A methionine on one of the target's helices was the landmark of this site, with several binder side chains gathered around it. The target was a BTB domain-containing protein from Triticinae, and the binder was a helical minibinder of 63 residues.

Target sequence: AYGTDVSFTVHGETFPVNRAILAARSPVFKAELFGSMAEATMASITLHDITPSIFKRMLRFIYTDEFPTTEDNPSNEVLFDLLAAADRYALDRLKLMCAKKLWDNVSMDTVTDIQACADMYNCLELKDKCIDFIAKEKKNKEVSFFKNDSKKPTTSSG

Starting binder: VEELRRELEEVERAAAALKSQLENGPGDEEAQELGRKVLMKMYKEMVKLQMQIADKEEEEENQ

Backbone model:
């Protein structure tokens, strides 16, 4: 038969999908849907640790290979959640796309949250960029103090 | 600064323990998601503490 062959239930919302498509894109779904686990024979699978909104976005990426929110400027919270889902299901390219979008939004107001996310999910390049950003901003503060003569450097004040 | 460094070490130990617990099994999916949210808060606290320590050490250098 053609069409969908399994349904995911996420917080009461149902998503009929194709096992083969999910397995082709995600090693995690491949193991669950085609391995020796009970899920390989189930017509319905319930997920508890993802919102319907994020699951729908993840499915859109799986089916289209495009970033799932091109017209909406996603909040960092959406990006954090989508990055977490991408990591969980081994969608490496989606994970990198999320990391890039988080970096595009970096500021002193956001850098600590972004670094924490990068650290937690092992986004090494993003983590290094955040560390360098913080260090650069610290040096800029020190130079500003010199110019304003408001606080001493590591030596005696002038 | 010593108090802040002690707090950082405590959060680091707690985060490492939770991370190991999450990695050792997929247990209840709801518990896993809650655990990941808690772990994210711990990483945010660690970064915050590291920045506070750096700022405090700079201030105390020429007091």
């Amino acid at each position: 038969a053609y069409g969908t062959d399994v349904s995911f239930t996420v917080h009461g919302e149902t998503f009929p999908v194709n096992r083969a498509i999910l397995a082709a894109r995600s090693p995690v779904f491949k193991a669950e849907l085609f391995g020796s686990m009970a899920e390989a024979t189930m017509a319905s699978i319930t997920l508890h640790d993802i919102t319907p909104s994020i699951f729908k976005r993840m499915l859109r990426f799986i089916y289209t290979d495009e970033f799932p929110t091109t017209e909406d400027n996603p909040s960092n919270e959406v990006l954090f959640d989508l990055l977490a889902a991408a990591d969980r299901y081994a969608l490496d390219r989606l994970k990198l796309m999320c990391a890039k979008k988080l970096w595009d939004n970096v500021s002193m107001d956001t850098v600590t949250d972004i670094q924490a996310c990068a650290d937690m999910y092992n986004c090494l390049e993003l983590k290094d960029k955040c560390i360098d950003f913080i260090a650069k901003e610290k040096k800029n503060k020190e130079v500003s103090f010199f110019k304003n003569d408001s606080k001493k450097p590591t030596t005696s004040s002038g | 600064v010593e108090e802040l460094r002690r707090e950082l070490e405590e959060v680091e130990r707690a985060a490492a323990a939770l991370k190991s617990q999450l990695e050792n099994g997929p247990g209840d999916e709801e518990a896993q998601e809650l655990g990941r949210k808690v772990l994210m808060k711990m990483y945010k606290e660690m970064v915050k503490l590291q920045m506070q320590i750096a700022d405090k050490e700079e201030e105390e250098e020429n007091q």

That methionine, target M120, met R36, L39, M40 and Y43 of the binder's second helix. This long helix ran from the target's H48–D49 loop, past A116 and T112, to E142. Each variant was made from the best design so far, the incumbent, and compared with it. All structures and binding effects here were computed rather than measured, and may be mistaken.

## Variant 1: E58I, E61A

E58I and E61A, near the end of the second helix, together came out ahead in the prediction. E58 had lain against target E142, acid beside acid, whereas isoleucine rested on target K138. E61 had only grazed target T154, and alanine made no lasting contact. Relief of charge repulsion was a plausible cause, though neither substitution was isolated. Both entered the incumbent.

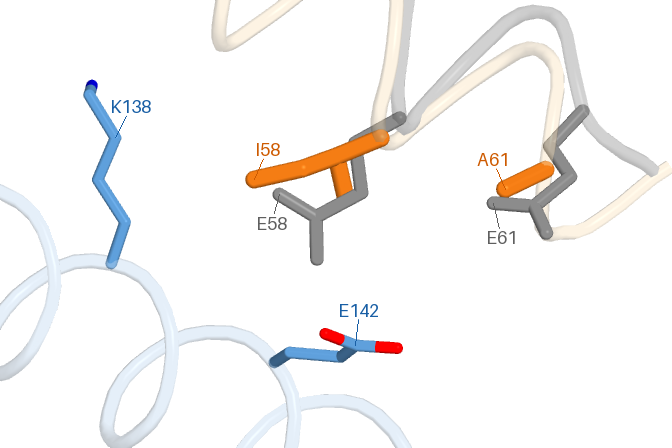
E58I and E61A near target K138 and E142, with the old binder overlaid on the new pose (old side chains gray, new orange, target residues blue). Only one of the repeated predictions is pictured each time, with dashes for its possible hydrogen bonds; the description keeps to bonds found in a majority of the models.

## Variant 2: M40W, V47Q, A54W

With M40W, V47Q and A54W along the second helix, predicted binding was much weaker. M40 had fitted against target A116, C117 and M120, V47 against T112 and Q115, and A54 against K138. The variant could not be placed reliably, so crowding by the larger side chains remained a conjecture.

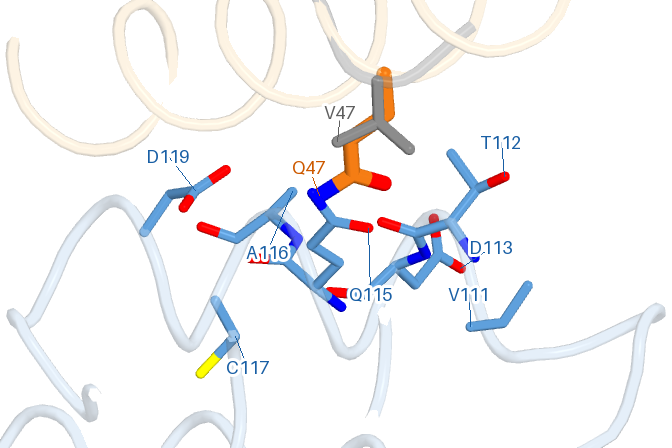
V47Q overlaid on the earlier pose, near target T112, Q115 and A116.

## Variant 3: E29R, K41Q, M51I

The second-helix substitutions E29R, K41Q and M51I left predicted binding about level, and the incumbent stayed. Arginine kept contact with target H48 and removed a like-charge pairing with D49, but lost E29's hydrogen bond to the H48 backbone and turned a salt bridge with target R88 into a meeting of positive charges. Binder R36 also lost its bridge to D49. Position 41 stayed off the interface, and I51 touched target I134 as methionine had. Gains and losses may have cancelled.

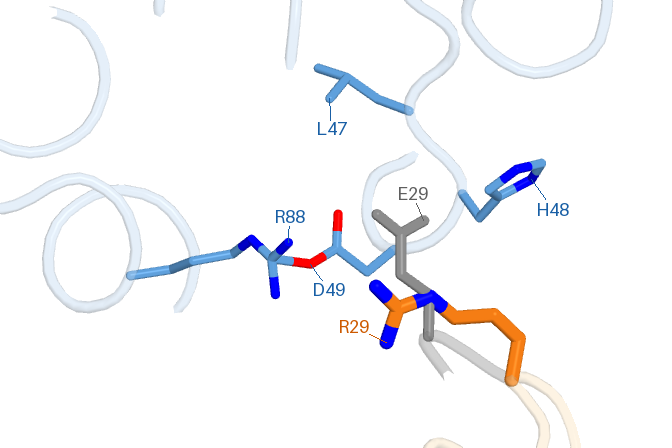
E29R beside target H48, D49 and R88.

## Variant 4: E29R

On its own, E29R was predicted to boost binding, and it joined the incumbent. The arginine lay against target H48 and hydrogen-bonded to it, this time without a close approach to target R88. Removing an acid from beside target D49 apparently outweighed the loss of the R88 salt bridge.

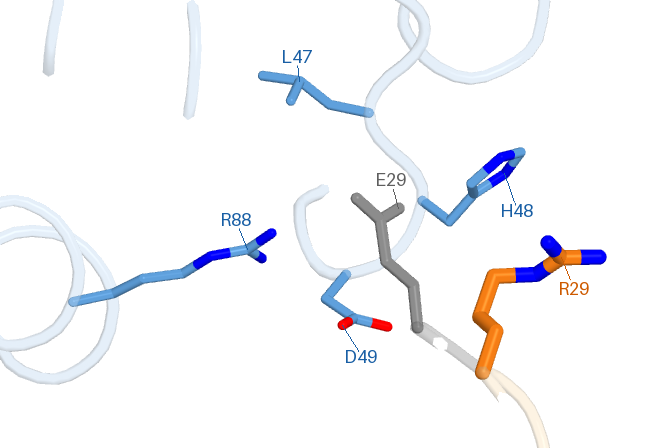
E29R with target L47, H48, D49 and R88.

## Variant 5: E33D, V47A

Shortening two second-helix side chains, through E33D and V47A, put the variant far behind in the prediction. Aspartate withdrew from target D49, hardly an obvious penalty. Alanine still reached target T112 and Q115, but binder K44 lost its salt bridge to D113 and binder K48 left T112, while binder M51 picked up M108. The smaller residue at 47 may have changed how the helix was seated.

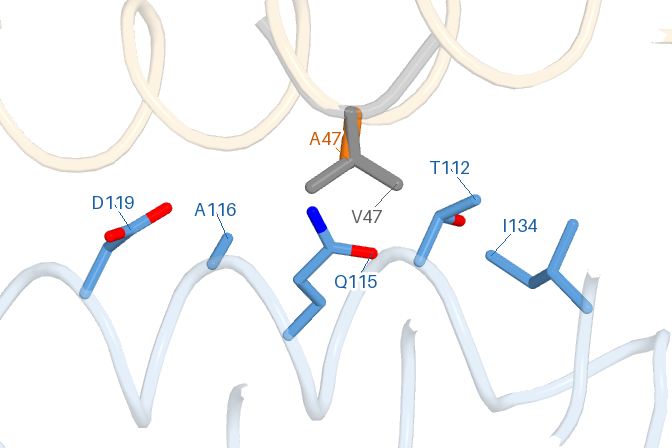
V47A facing target T112, Q115 and A116.

## Variant 6: R36M, K44Q, V47A

Predicted binding was far weaker with R36M, K44Q and V47A on the same helix. M36 still touched target M120 and Q44 still touched A116, but neither neutral residue could keep the respective salt bridge to D49 or D113. As in variant 5, binder K48 left target T112 and binder M51 met M108. That repetition cast suspicion on the shared V47A without isolating it.

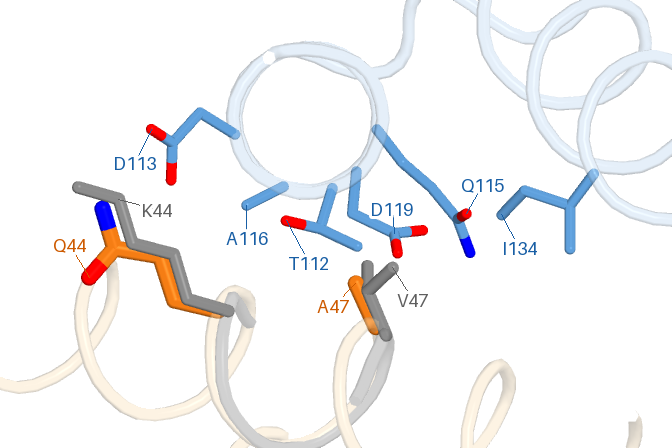
V47A and K44Q near target T112, D113, Q115 and A116.

## Variant 7: E33P, L39F, Y43F

Together, E33P, L39F and Y43F were predicted to diminish binding sharply, and no dependable bound structure emerged. E33 had been near target D49, L39 on M120, and Y43 across A116, D119 and M120. Proline might have disrupted the second helix, but extra bulk at 39 or the missing hydroxyl at 43 could also have mattered.

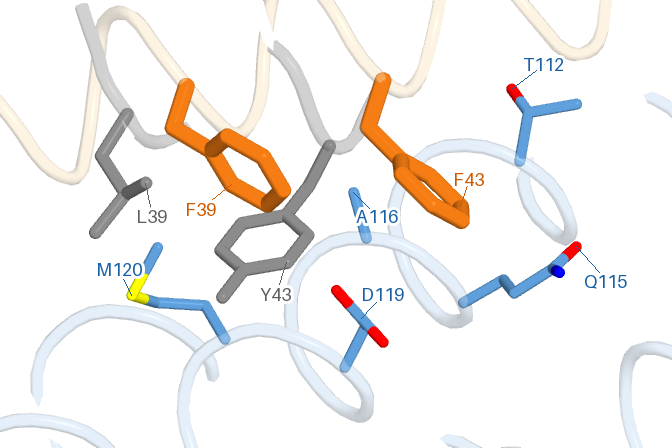
Y43F and L39F near target A116, D119 and M120.

## Variant 8: I58H

The single substitution I58H came out far behind in the prediction. Isoleucine had by now settled across target K138 and E142, and histidine left both for F146. Farther away, binder R36 lost its packing on target M120 and binder K48 on T112, although V47 gained target A116. The carbon stems of K138 and E142 seemed to suit an aliphatic partner better than a polar ring.

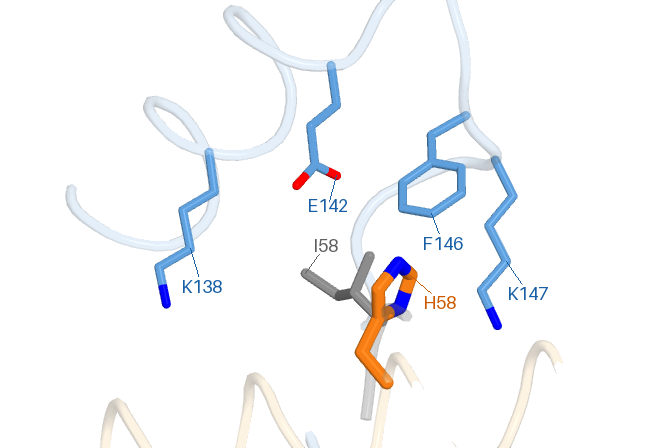
I58H among target K138, E142, F146 and K147.

## Variant 9: M40W, V47Q

Pairing M40W with V47Q made predicted binding much weaker and left the binder's placement unresolved. A54W was therefore not needed for the kind of loss seen in variant 2. Tryptophan may have been too large for methionine's place against target A116, C117 and M120, or glutamine a poor substitute for compact valine against T112 and Q115.

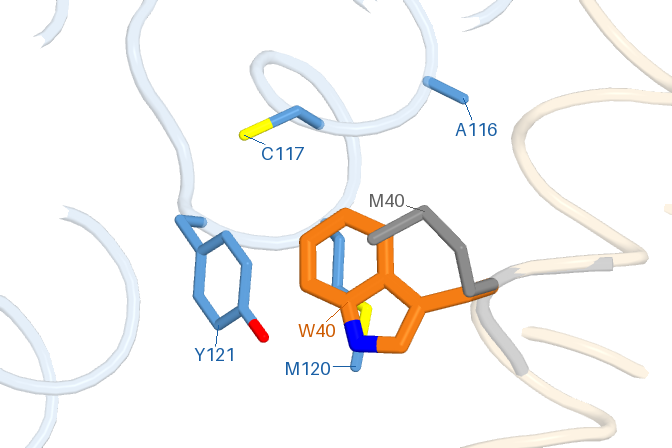
M40W overlaid on the earlier pose, against target A116, C117, M120 and Y121.

## Variant 10: Y43D, A54Y

The variant carrying Y43D and A54Y fell far behind in the prediction, with no trustworthy geometry to inspect. Y43D removed a ring that had covered target A116, D119 and M120, and presumably brought an acid near D119. A54Y added a ring where alanine had just brushed target K138. Either could have been responsible.

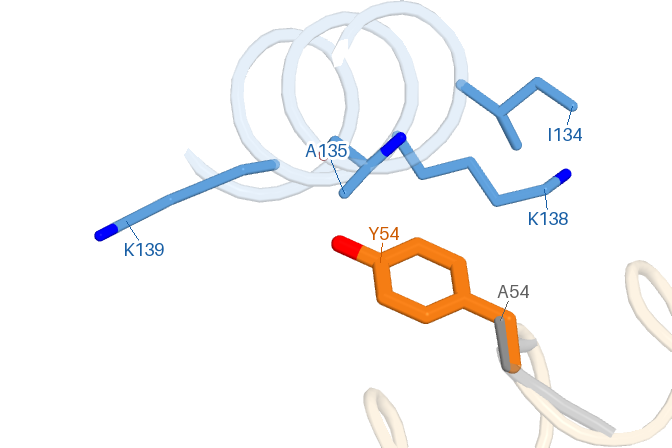
A54Y overlaid on the earlier pose, near target I134, A135, K138 and K139.

## Variant 11: R5K, K19R, A54I

With R5K and K19R in the first helix and A54I in the second, predicted binding was much stronger. K19 had only skimmed target N122, but arginine, with its broad hydrogen-donating tip, bonded to the backbone of D119 and M120. I54 lay against target A135 and K138, apparently filling space that alanine had left. Position 5 stayed clear of the target, and binder K44 lost some packing on D113 while keeping the salt bridge. The gain probably came from position 19, 54 or both, and all three substitutions passed into the incumbent.

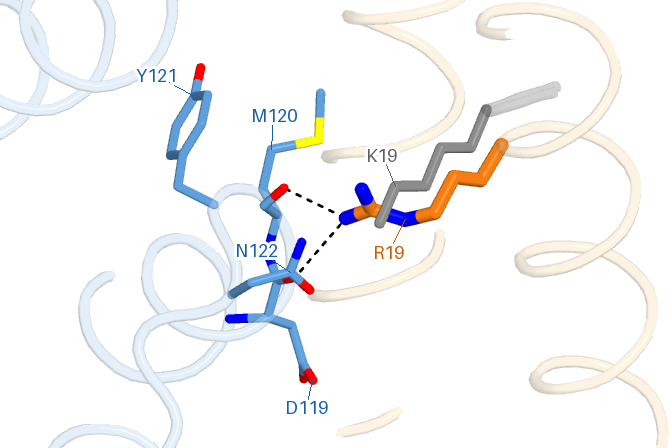
K19R beside target D119, M120, Y121 and N122.

## Variant 12: D55P

D55P, late in the second helix, was predicted to diminish binding greatly. Proline still touched target K138 but could not reproduce the aspartate's salt bridge, and binder M51 lost contact with the same lysine. The cost probably reflected the lost charge, proline's inability to donate a helical backbone hydrogen bond, or both.

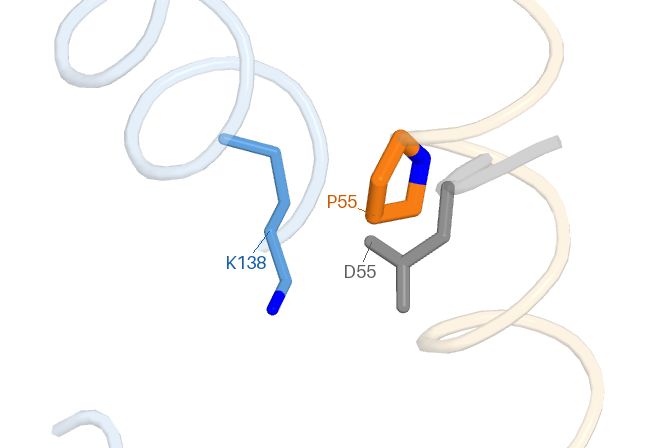
D55P next to target K138.

## Variant 13: R19G, L39A, N62R

R19G, L39A and N62R, spread over both helices, came out behind in the prediction. Glycine gave up the hydrogen bonds to the target backbone, while A39 stayed on target M120 with less surface to offer. Near the binder's end, R62 replaced a hydrogen bond to target E142 with a salt bridge, but I58 lost its contact there. The new ion pair apparently did not repay the losses.

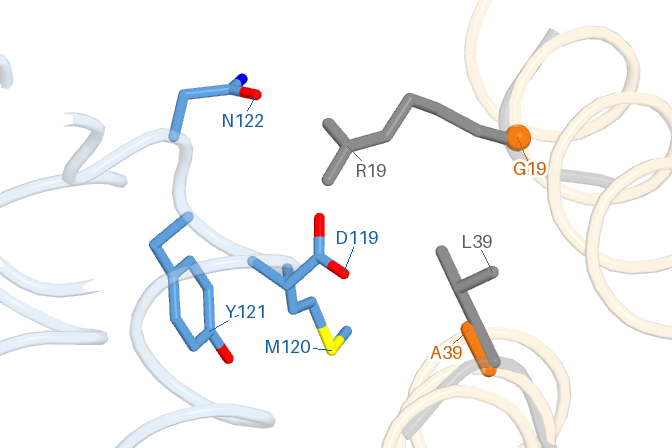
R19G and L39A near target D119 and M120.

## Variant 14: R19Y, K44I, I58G

Predicted binding became far weaker after R19Y, K44I and I58G. Tyrosine did not keep arginine's bonds to the target backbone, I44 touched target D113 without pairing with its charge, and G58 had no side chain for K138 and E142. The binder shifted, and its N62 lost the hydrogen bond to target E142. Such widespread changes could not be assigned to one substitution.

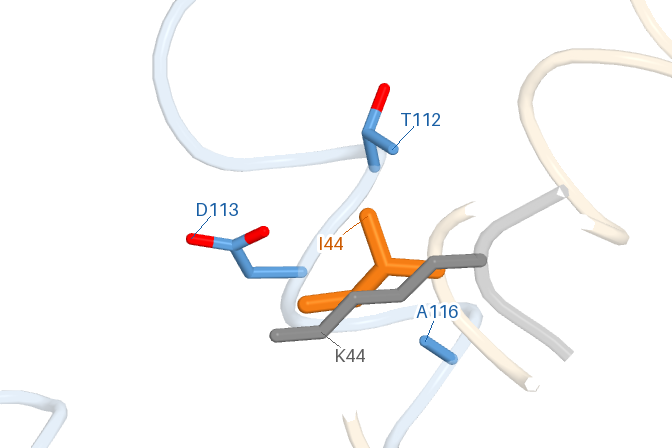
K44I facing target T112, D113 and A116.

## Variant 15: K44N, Q50F

In the middle of the second helix, K44N and Q50F were predicted to diminish binding severely. K44 had lain on target T112 and A116 and formed a salt bridge with D113, while Q50 had hydrogen-bonded to target Q115. Asparagine lacked the charge and phenylalanine the polar group for those bonds, but the modelled complex was too uncertain to show what happened.

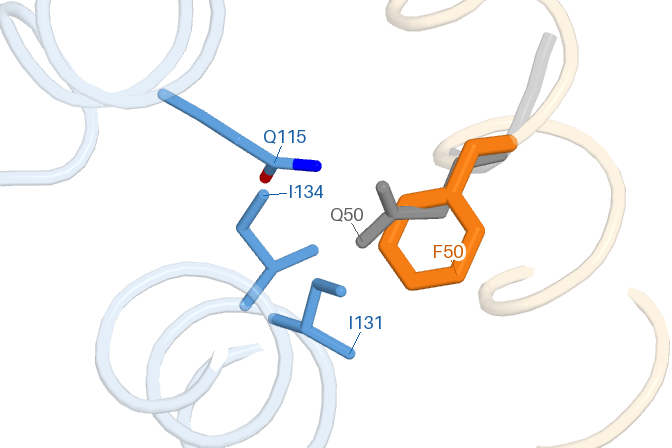
Q50F overlaid on the earlier pose, near target Q115, I131 and I134.

## Variant 16: Q50Y

Q50Y left predicted binding essentially unchanged and was not adopted. Tyrosine surrendered the hydrogen bond to target Q115, formed one to the backbone of I131, and leaned on I131 and I134, seemingly an even exchange. Since a ring could fit here, K44N became the likelier cause of the preceding loss, although phenylalanine could not have made tyrosine's hydrogen bond.

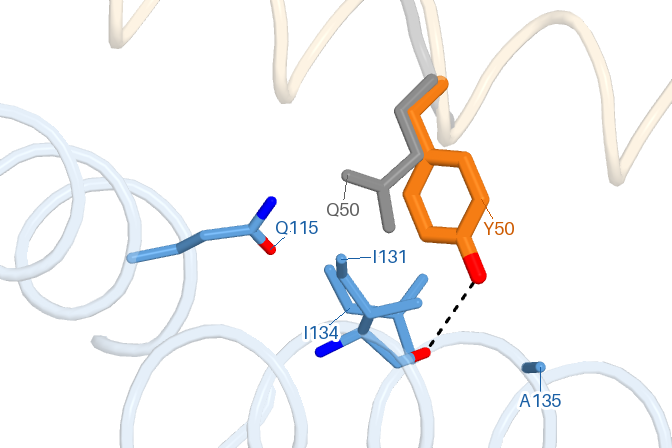
Q50Y among target Q115, I131, I134 and A135.

## Variant 17: E9A

In the first helix, E9A drew roughly level with the incumbent in the prediction and was not carried forward. Neither glutamate nor alanine made a persistent contact with the target, consistent with a position outside the interface.

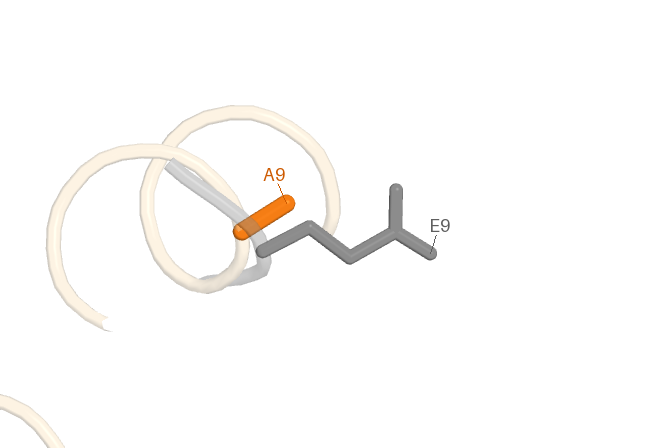
E9A, with no target residue near enough to be drawn.

## Variant 18: M40F, I58T

Predicted binding was weaker with M40F and I58T. Phenylalanine retained methionine's contacts with target A116, C117 and M120. Threonine, however, lost target K138 and scarcely reached E142, and binder D55 lost its packing against K138. The contacts pointed toward the smaller, more polar residue at 58, without clearing M40F.

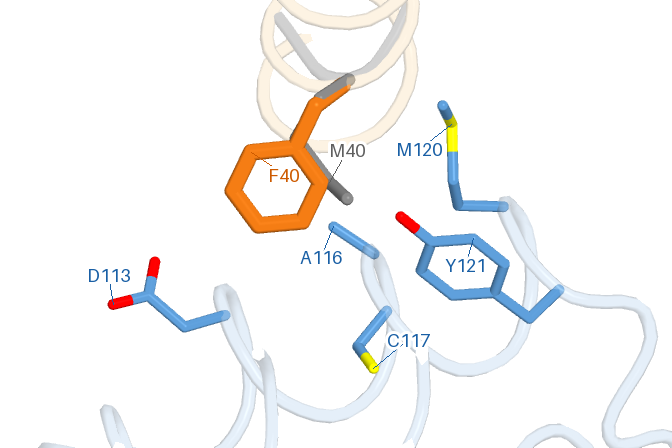
M40F against target A116, C117, M120 and Y121.

## Variant 19: R19W, E33D, D55H

The combination of R19W, E33D and D55H came out far behind in the prediction. Tryptophan rested on target M120 without arginine's backbone hydrogen bonds, D33 pressed against the like-charged target D49, and H55 touched target K138 without a salt bridge. The binder moved, and its M51 and I54 parted from K138. Packing seemed a poor replacement for the lost polar bonds, although the individual effects were not separated.

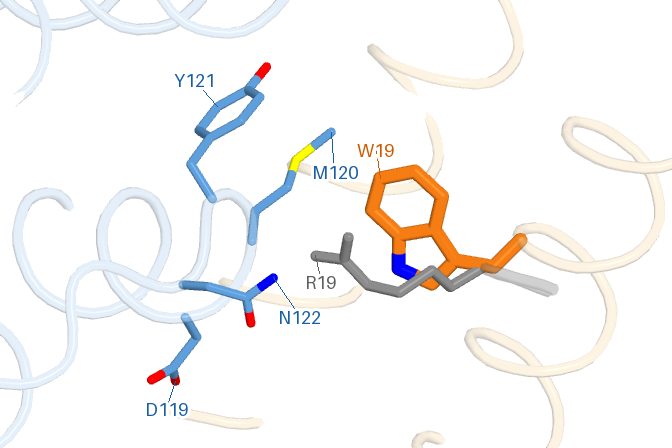
R19W beside target D119, M120, Y121 and N122.

## What the target asked of a binder

The best design overall was variant 11, which carried R5K, K19R, E29R, A54I, E58I and E61A. Its predicted binding was much stronger than that of the starting binder, and its interface was modelled with confidence.

Final binder: VEELKRELEEVERAAAALRSQLENGPGDREAQELGRKVLMKMYKEMVKLQMQIIDKEIEEANQ

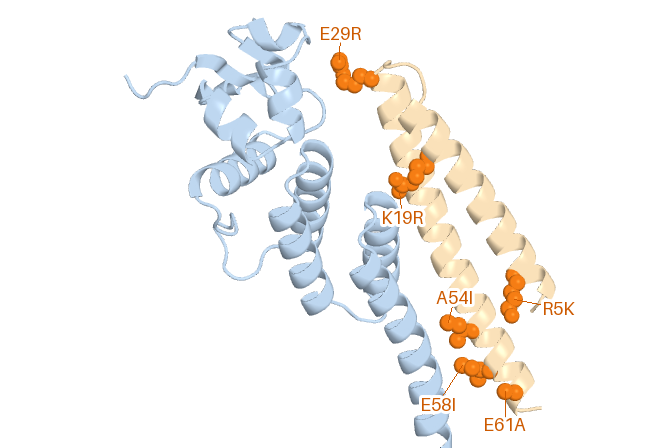
The final complex, with the target pale blue, the binder pale orange and side chains that differ from the start as orange spheres.

The predictions favored a largely nonpolar center, with binder L39, M40 and Y43 around target M120 and V47 against T112 and Q115. Farther along, they favored aliphatic side chains: methionine or perhaps isoleucine at 51, and isoleucine at 54 and 58, along the target surface from I134 to E142.

Around this packing, they favored well-matched polar groups. Arginine at binder position 19 reached the backbone of target D119 and M120, arginine at 29 suited the target's H48–D49 loop, and binder K44 and D55 paired with target D113 and K138, respectively. Position 50 accepted either glutamine or tyrosine, each finding its own hydrogen bond.

The clearest things to avoid were proline at 55 and histidine at 58, each tested alone. Evidence from combined substitutions also argued against placing an acid beside target E142, removing the charge at 44, replacing arginine at 19, shrinking V47, or pairing tryptophan at 40 with glutamine at 47. Overall, the predictions favored an unbroken helix with closely fitted nonpolar side chains, bordered by charges complementary to the target's.